A nanobody against a bacterial IS30-like transposase HTH domain-containing protein

Target sequence: MATYPSLVKKRMRTFYRSLNERDRRHYAAIEALKLGHGGIGYISQVLGCDQKTISREITELESDIEPSDPLRKKEEAVNA

Starting nanobody: QVQLVESGGGLVQPGGSLRLSCAASGITGKVLFWGWYRQAPGKQRELVARSYSGRITEYADSVKGRFTISRDNDKSTVYLQMNSLKPEDTAVYYCNIDEFIRERGTTVESWGQGTQVTVSS

Co-folded model of the target and the binder:
Amino acid sequence: MATYPSLVKKRMRTFYRSLNERDRRHYAAIEALKLGHGGIGYISQVLGCDQKTISREITELESDIEPSDPLRKKEEAVNA
Amino acid sequence: QVQLVESGGGLVQPGGSLRLSCAASGITGKVLFWGWYRQAPGKQRELVARSYSGRITEYADSVKGRFTISRDNDKSTVYLQMNSLKPEDTAVYYCNIDEFIRERGTTVESWGQGTQVTVSS
Repeated sequence: MATYPSLVKKRMRTFYRSLNERDRRHYAAIEALKLGHGGIGYISQVLGCDQKTISREITELESDIEPSDPLRKKEEAVNA
Repeated sequence: QVQLVESGGGLVQPGGSLRLSCAASGITGKVLFWGWYRQAPGKQRELVARSYSGRITEYADSVKGRFTISRDNDKSTVYLQMNSLKPEDTAVYYCNIDEFIRERGTTVESWGQGTQVTVSS
């Protein structure tokens, strides 16, 4: 399980707190996915957010990965 | 295996601009985030800019307002527009991506070889 240095954790918390509620959930979910096993618990501890919220967002993010996901198509059009 | 090739670095005067490109090949999963890091001589590699799923963008405080990360529609190339360059921006700039691999339930991180940016009069 990865253990982040204190400076990295502080930067993550600062960035997290600058985000709106929806984006906080997405950020936490992506960071948890990056860590793999135990990542939900660790990110919950680092950011101070609920593990069940992270789990639900990961499920939504995984459905967004599908090529036909409406959210992905909308995001791509906006960023073009 | 994912390969990342950075380009667009070079020598530029203070106040100038550069546009870095990162061409990716070999992607087999979904890219969850894409970004740029840099490493100046004698310093640790630091985050410059990162896009999280294309929804959220994080910038280092030292580059906010001057640098912009973007990508093309097919998501195979990521850019870093660097304006108002300062000598302190001199570094090797590295492209980085994280690819979600469904079979592993986690991401796999890939890095380019880097491109030199030198800001000097």

The site lay mainly on the target's helices. Residues are numbered sequentially along each chain, without an antibody scheme. The nanobody's CDR2 loop covered target Phe15, Leu19, Asp23, His26, Tyr27, Ile30 and Glu31, while CDR1 and CDR3 reached target Ile30, Leu33, Lys34, Glu62 and Ile65. All structures and effects were computed, not determined by experiment. Each variant was made from, and compared with, the current lead, initially the starting nanobody, and its swaps were kept only if it became the new lead.

Variant 1. Swapping glycine 105 to threonine and glutamate 109 to valine, both in CDR3, gave what was expected to be a weaker binder. Gly105 had made no steady contact, but Glu109 had formed a salt bridge with target Lys34, which valine cannot do. The variant had no reliable pose, leaving the cause uncertain.

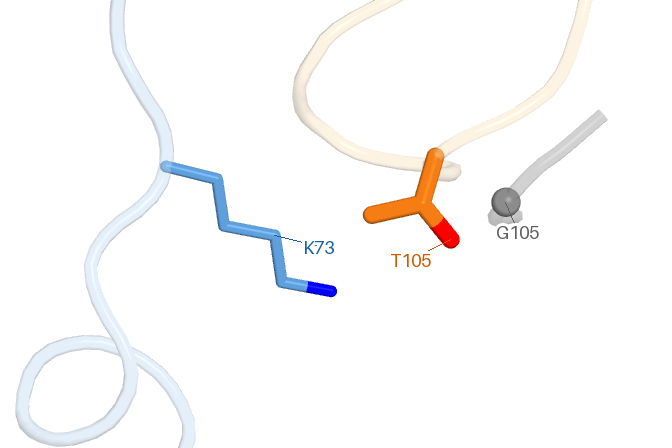
Glycine 105 to threonine near target Lys73, with the old side chain gray, the new one orange and target residues blue. Only one of the repeated predictions is pictured each time, with dashes for its possible hydrogen bonds; the text follows the consensus of the predictions, so the two can differ.

Variant 2. With arginine 55 to alanine in CDR2 and phenylalanine 100 to asparagine in CDR3, a far weaker binder was expected. Arg55 had rested on target His26, and Phe100 on target Glu62 and Ile65. Both replacements offered less packing surface, which may explain why no convincing pose emerged.

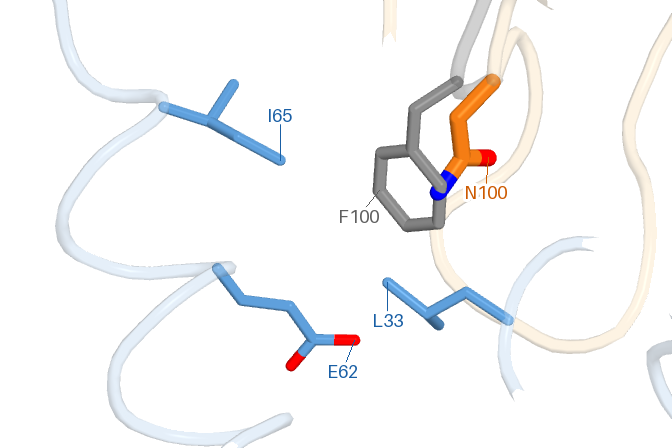
Phenylalanine 100 to asparagine, overlaid on the lead's pose, with target Leu33, Glu62 and Ile65.

Variant 3. The CDR2 swaps serine 53 to asparagine and arginine 55 to serine were expected to make a much weaker binder. Ser53 had only grazed target Ile30. Shortening Arg55 removed a positive charge near the like-charged target Arg22, but any relief may have been outweighed by lost packing on target His26. The pose was uncertain.

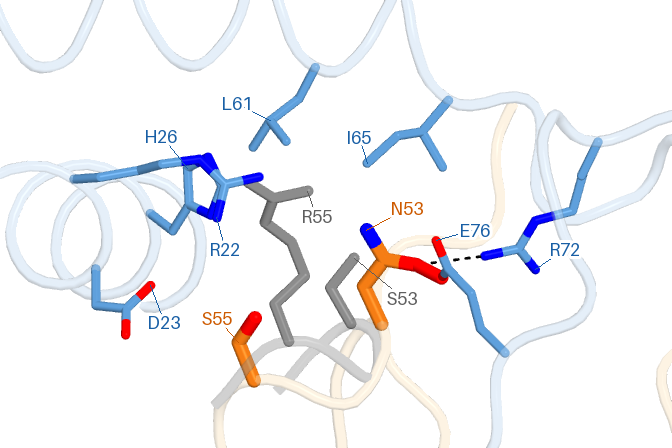
Arginine 55 to serine and serine 53 to asparagine, with target Arg22, Asp23 and His26.

Variant 4. Phenylalanine 33 to glycine in CDR1, together with arginine 55 to proline, led to the expectation of a far weaker binder. Glycine removed the ring that had covered target Ile30 and Lys34, and proline may have distorted CDR2 beside target His26. The nanobody could not be placed reliably.

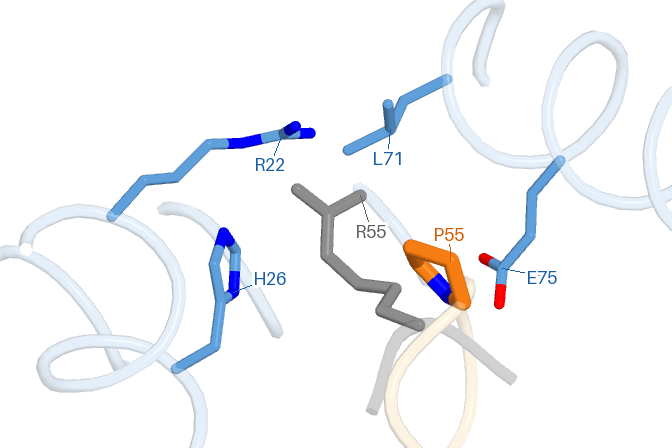
Arginine 55 to proline, overlaid on the lead's pose, with target Arg22 and His26.

Variant 5. Arginine 50 to glycine in CDR2 and threonine 106 to serine in CDR3 produced what was expected to be a much weaker binder, without a dependable pose. Arg50 had no steady target contact, and Thr106 only brushed target Leu33, Lys34 and Gly36. These contacts did not explain so large an effect.

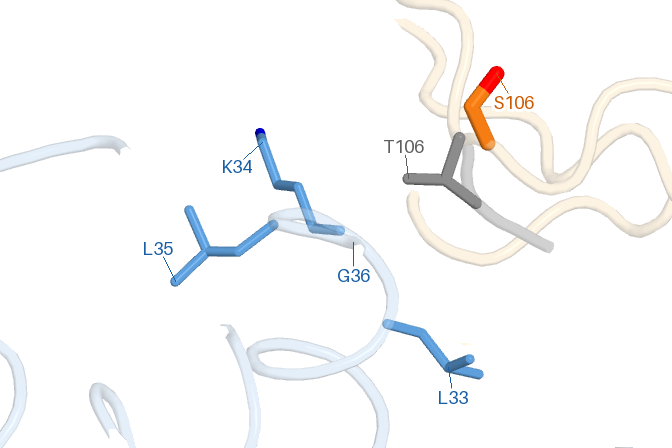
Threonine 106 to serine, overlaid on the lead's pose, with target Leu33, Lys34 and Gly36.

Variant 6. After tyrosine 52 to phenylalanine and glycine 54 to aspartate, both in CDR2, the nanobody was expected to be a far weaker binder. Tyr52 had lain against target Tyr27, Ile30 and Glu31, and phenylalanine kept its ring but not its hydroxyl. Gly54 made no steady contact, though its flexibility may have allowed the loop to turn. No trustworthy pose was found.

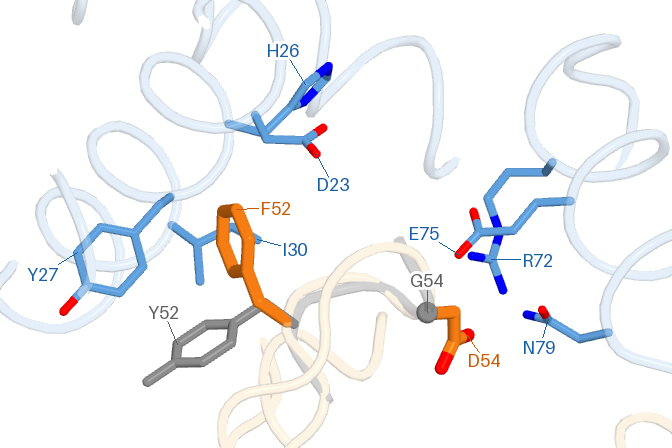
Tyrosine 52 to phenylalanine and glycine 54 to aspartate, overlaid on the lead's pose, with target Asp23, His26, Tyr27 and Ile30.

Variant 7. Arginine 55 to tyrosine and tyrosine 59 to isoleucine, both in CDR2, were expected to yield a much weaker binder. Tyr59 had scarcely reached target Arg11. The pose was again unresolved, hinting that bulk alone could not replace Arg55 against target His26, although this arginine had never been swapped by itself.

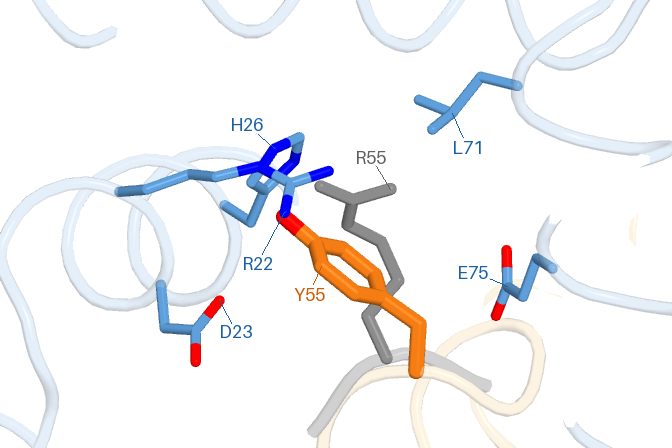
Arginine 55 to tyrosine, overlaid on the lead's pose, with target Arg22, Asp23 and His26.

Variant 8. With aspartate 98 to glutamate and glycine 105 to arginine in CDR3, the nanobody was expected to be a stronger binder and became the current lead. Its pose shifted. Arg105 formed a salt bridge with target Glu62, and the nanobody's Arg102 gained a hydrogen bond to that residue's backbone. Glu98 packed against target Lys34, but the salt bridges from positions 98 and 109 to that lysine disappeared. The new grip on Glu62 plausibly outweighed those losses, though neither swap was tested alone.

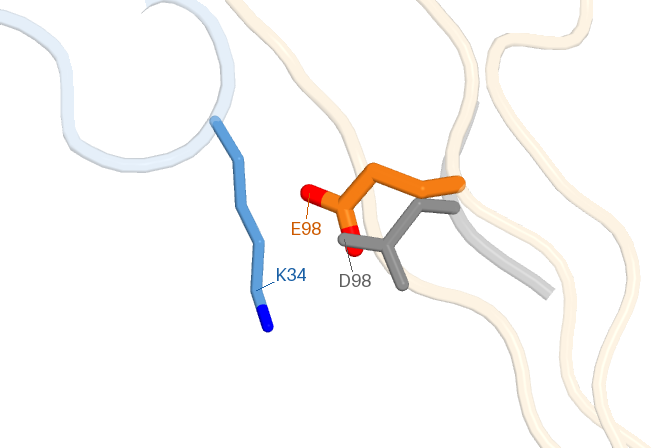
Aspartate 98 to glutamate beside target Lys34.

Variant 9. Arginine 50 to aspartate and threonine 57 to tryptophan, both in CDR2, gave what was expected to be a far weaker binder, with no settled pose. In the current lead, Arg50 formed a salt bridge with target Glu31, despite lying near target Lys34. Aspartate would probably repel that glutamate. Tryptophan also added bulk where Thr57 had just skimmed target Phe15.

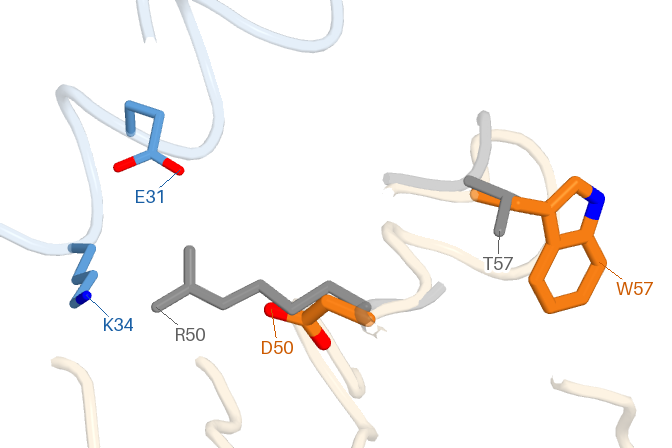
Arginine 50 to aspartate and threonine 57 to tryptophan, overlaid on the lead's pose, with target Glu31 and Lys34.

Variant 10. From tyrosine 52 to tryptophan and phenylalanine 100 to valine, a much weaker binder was expected. Tyr52 had packed on target Tyr27 and Ile30 and hydrogen-bonded to target Glu31, a geometry the larger ring might not reproduce. Valine was probably too short to span target Leu33 and Glu62 as Phe100 had. No reliable pose resulted.

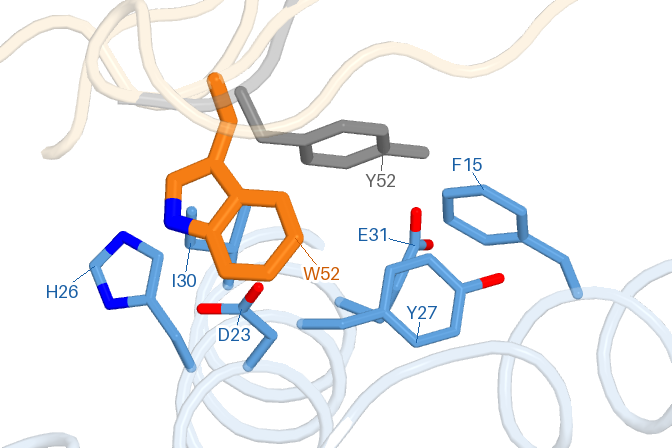
Tyrosine 52 to tryptophan, overlaid on the lead's pose, with target Tyr27, Ile30 and Glu31.

Variant 11. Leucine 32 to glutamate in CDR1 and glutamate 58 to tyrosine in CDR2 were expected to make a weaker binder. The nanobody took a different pose, with Glu32 salt-bridged to target Arg17 and Tyr58 hydrogen-bonded to target Gln45. These polar contacts apparently did not compensate for the old arrangement, in which Leu32 lay on target Leu33 and Glu58 on target Phe15.

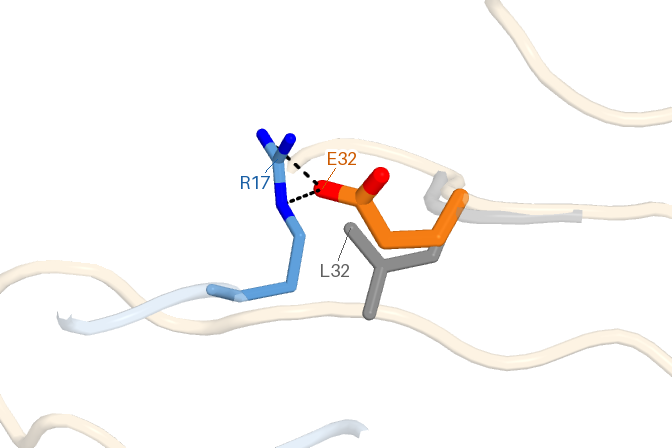
Leucine 32 to glutamate beside target Arg17, with the old binder overlaid on the new pose.

Variant 12. Serine 53 to threonine and glutamate 98 to tryptophan gave what was expected to be a stronger binder, and this became the current lead. Thr53 kept serine's packing on target His26 and added a hydrogen bond, perhaps because its methyl group oriented the hydroxyl. Trp98 lay against target Lys34 as glutamate had, and the nanobody's Arg102 gained packing on target Ile65. Either swap could have contributed.

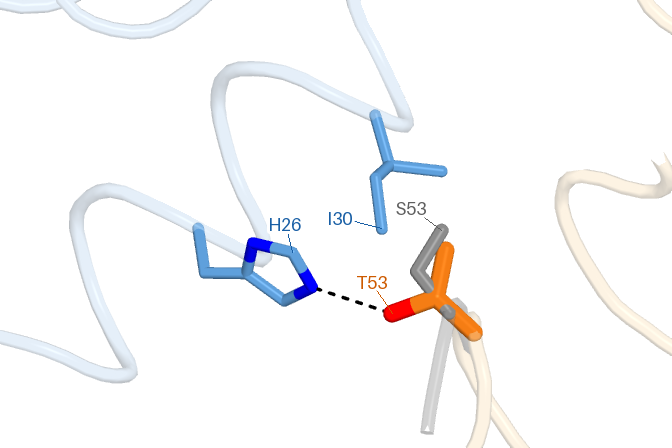
Serine 53 to threonine with target His26 and Ile30.

Variant 13. With glutamate 58 to glutamine and tryptophan 98 to glutamate, a stronger binder was expected, and the variant took over as the current lead. Gln58 stayed on target Phe15 but gave up a salt bridge with target Arg11. Glu98 made only marginal contact with target Lys34, while the nanobody's Leu32 gained packing on target Ile30. A neutral amide may have suited the aromatic neighbor, but the contacts did not fully explain the gain.

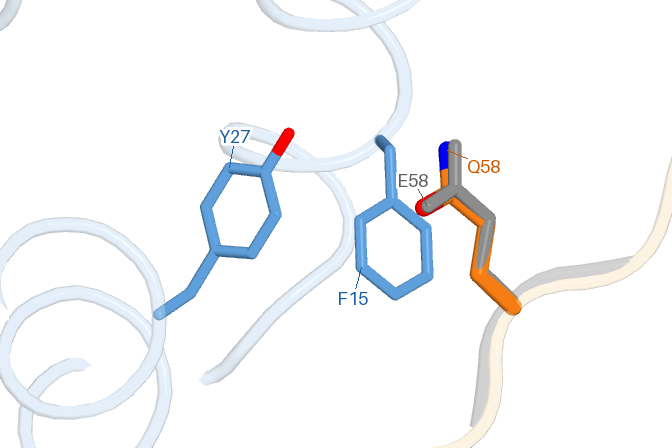
Glutamate 58 to glutamine with target Phe15 and Tyr27, the old binder overlaid on the new pose.

Variant 14. Swapping leucine 32 to glycine and isoleucine 56 to threonine was expected to give a far weaker binder. Leu32 had covered target Ile30 and Leu33, and Ile56 in CDR2 had nestled among target Phe15, Leu19, Asp23, His26 and Tyr27. Removing hydrophobic surface from both patches probably accounted for the lack of a dependable pose.

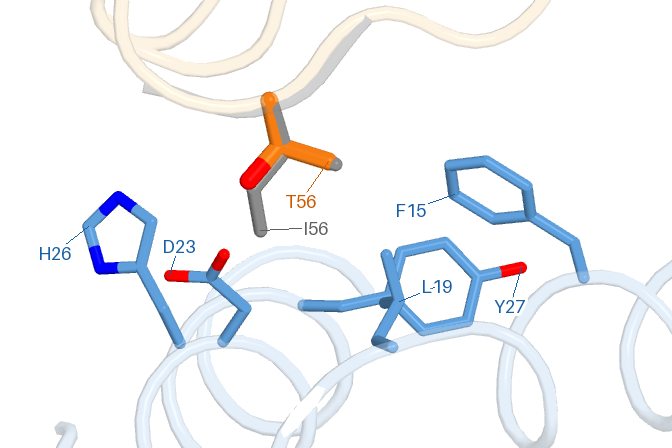
Isoleucine 56 to threonine, overlaid on the lead's pose, with target Phe15, Leu19, Asp23, His26 and Tyr27.

Variant 15. Arginine 102 to tyrosine and threonine 107 to serine, both in CDR3, produced what was expected to be a much weaker binder. Arg102 had only grazed target Glu62, though its charge may have helped there. Thr107 had packed on target Leu33 and Lys34 and hydrogen-bonded to the lysine's backbone. Serine kept the hydroxyl but lacked the methyl group, and the pose became uncertain.

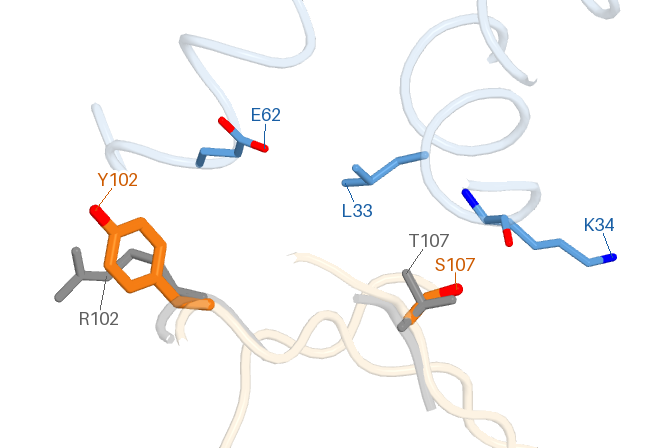
Arginine 102 to tyrosine and threonine 107 to serine, overlaid on the lead's pose, with target Leu33, Lys34 and Glu62.

Variant 16. With glutamate 98 to aspartate and threonine 106 to isoleucine, the nanobody was expected to be a weaker binder. Both acids merely brushed target Lys34, and neither residue at position 106 held a steady contact. The contacts offered no explanation.

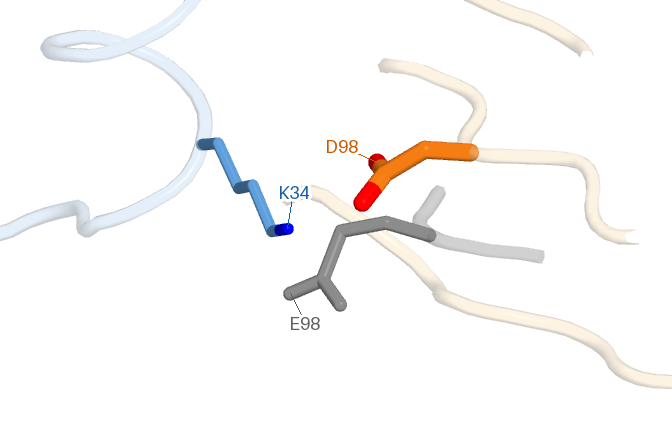
Glutamate 98 to aspartate beside target Lys34.

Variant 17. After tyrosine 52 to glutamine and arginine 102 to asparagine, a far weaker binder was expected, and no convincing pose emerged. Glutamine could in principle hydrogen-bond to target Glu31, but it lacked the ring that had covered target Tyr27 and Ile30. Asparagine also removed a positive charge near target Glu62.

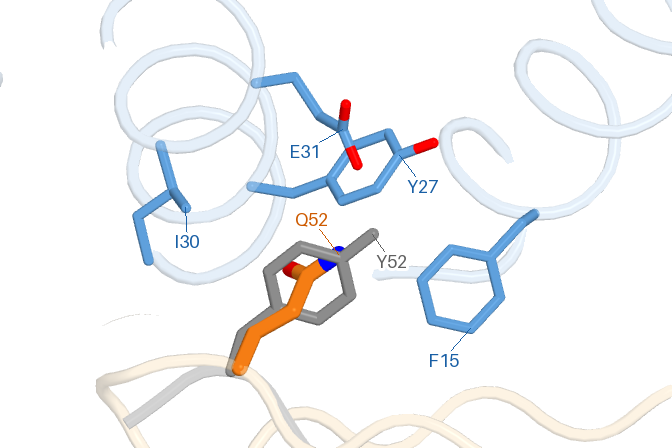
Tyrosine 52 to glutamine, overlaid on the lead's pose, with target Tyr27, Ile30 and Glu31.

Variant 13 was the best design overall. It differed from the start by Thr53, Gln58, Glu98 and Arg105, had a confidently modelled interface, and was expected to be a far stronger binder.

Final nanobody: QVQLVESGGGLVQPGGSLRLSCAASGITGKVLFWGWYRQAPGKQRELVARSYTGRITQYADSVKGRFTISRDNDKSTVYLQMNSLKPEDTAVYYCNIEEFIRERRTTVESWGQGTQVTVSS

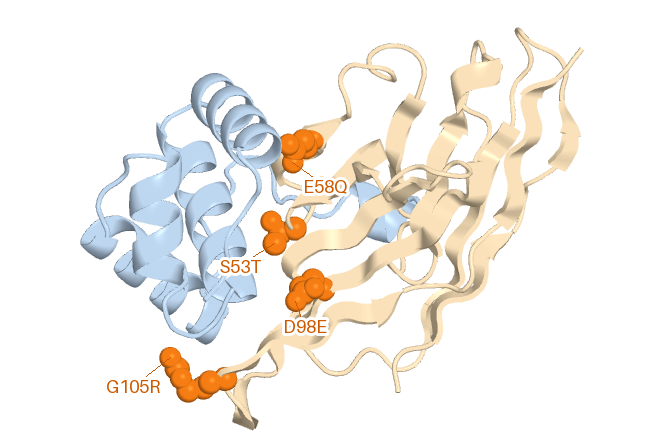
The final complex, with the target pale blue, the nanobody pale orange and side chains that differ from the start as orange spheres.

Because swaps came in pairs, the preferences at single positions remain inferences. The predictions favored hydrophobic cover for the target's helices: nanobody Ile56 among target Phe15, Leu19 and Tyr27, and nanobody Leu32, Phe33, Tyr52 and Phe100 across target Ile30 and Leu33. They favored nanobody hydroxyls as anchors, from Tyr52 to target Glu31 and Thr53 to target His26, along with Thr107 against the backbone of target Lys34 and neutral Gln58 on target Phe15.

The target's acids were best met by nanobody arginines: Arg50 at Glu31, Arg55 at Asp23 and Arg105 at Glu62. Nanobody Lys30 likewise paired with target Asp64, whereas salt bridges to target Lys34 and Arg11 appeared dispensable. The predictions argued against shrinking the hydrophobic side chains, putting a charge at nanobody position 32, or replacing nanobody Tyr52, Arg50, Arg55 or Arg102.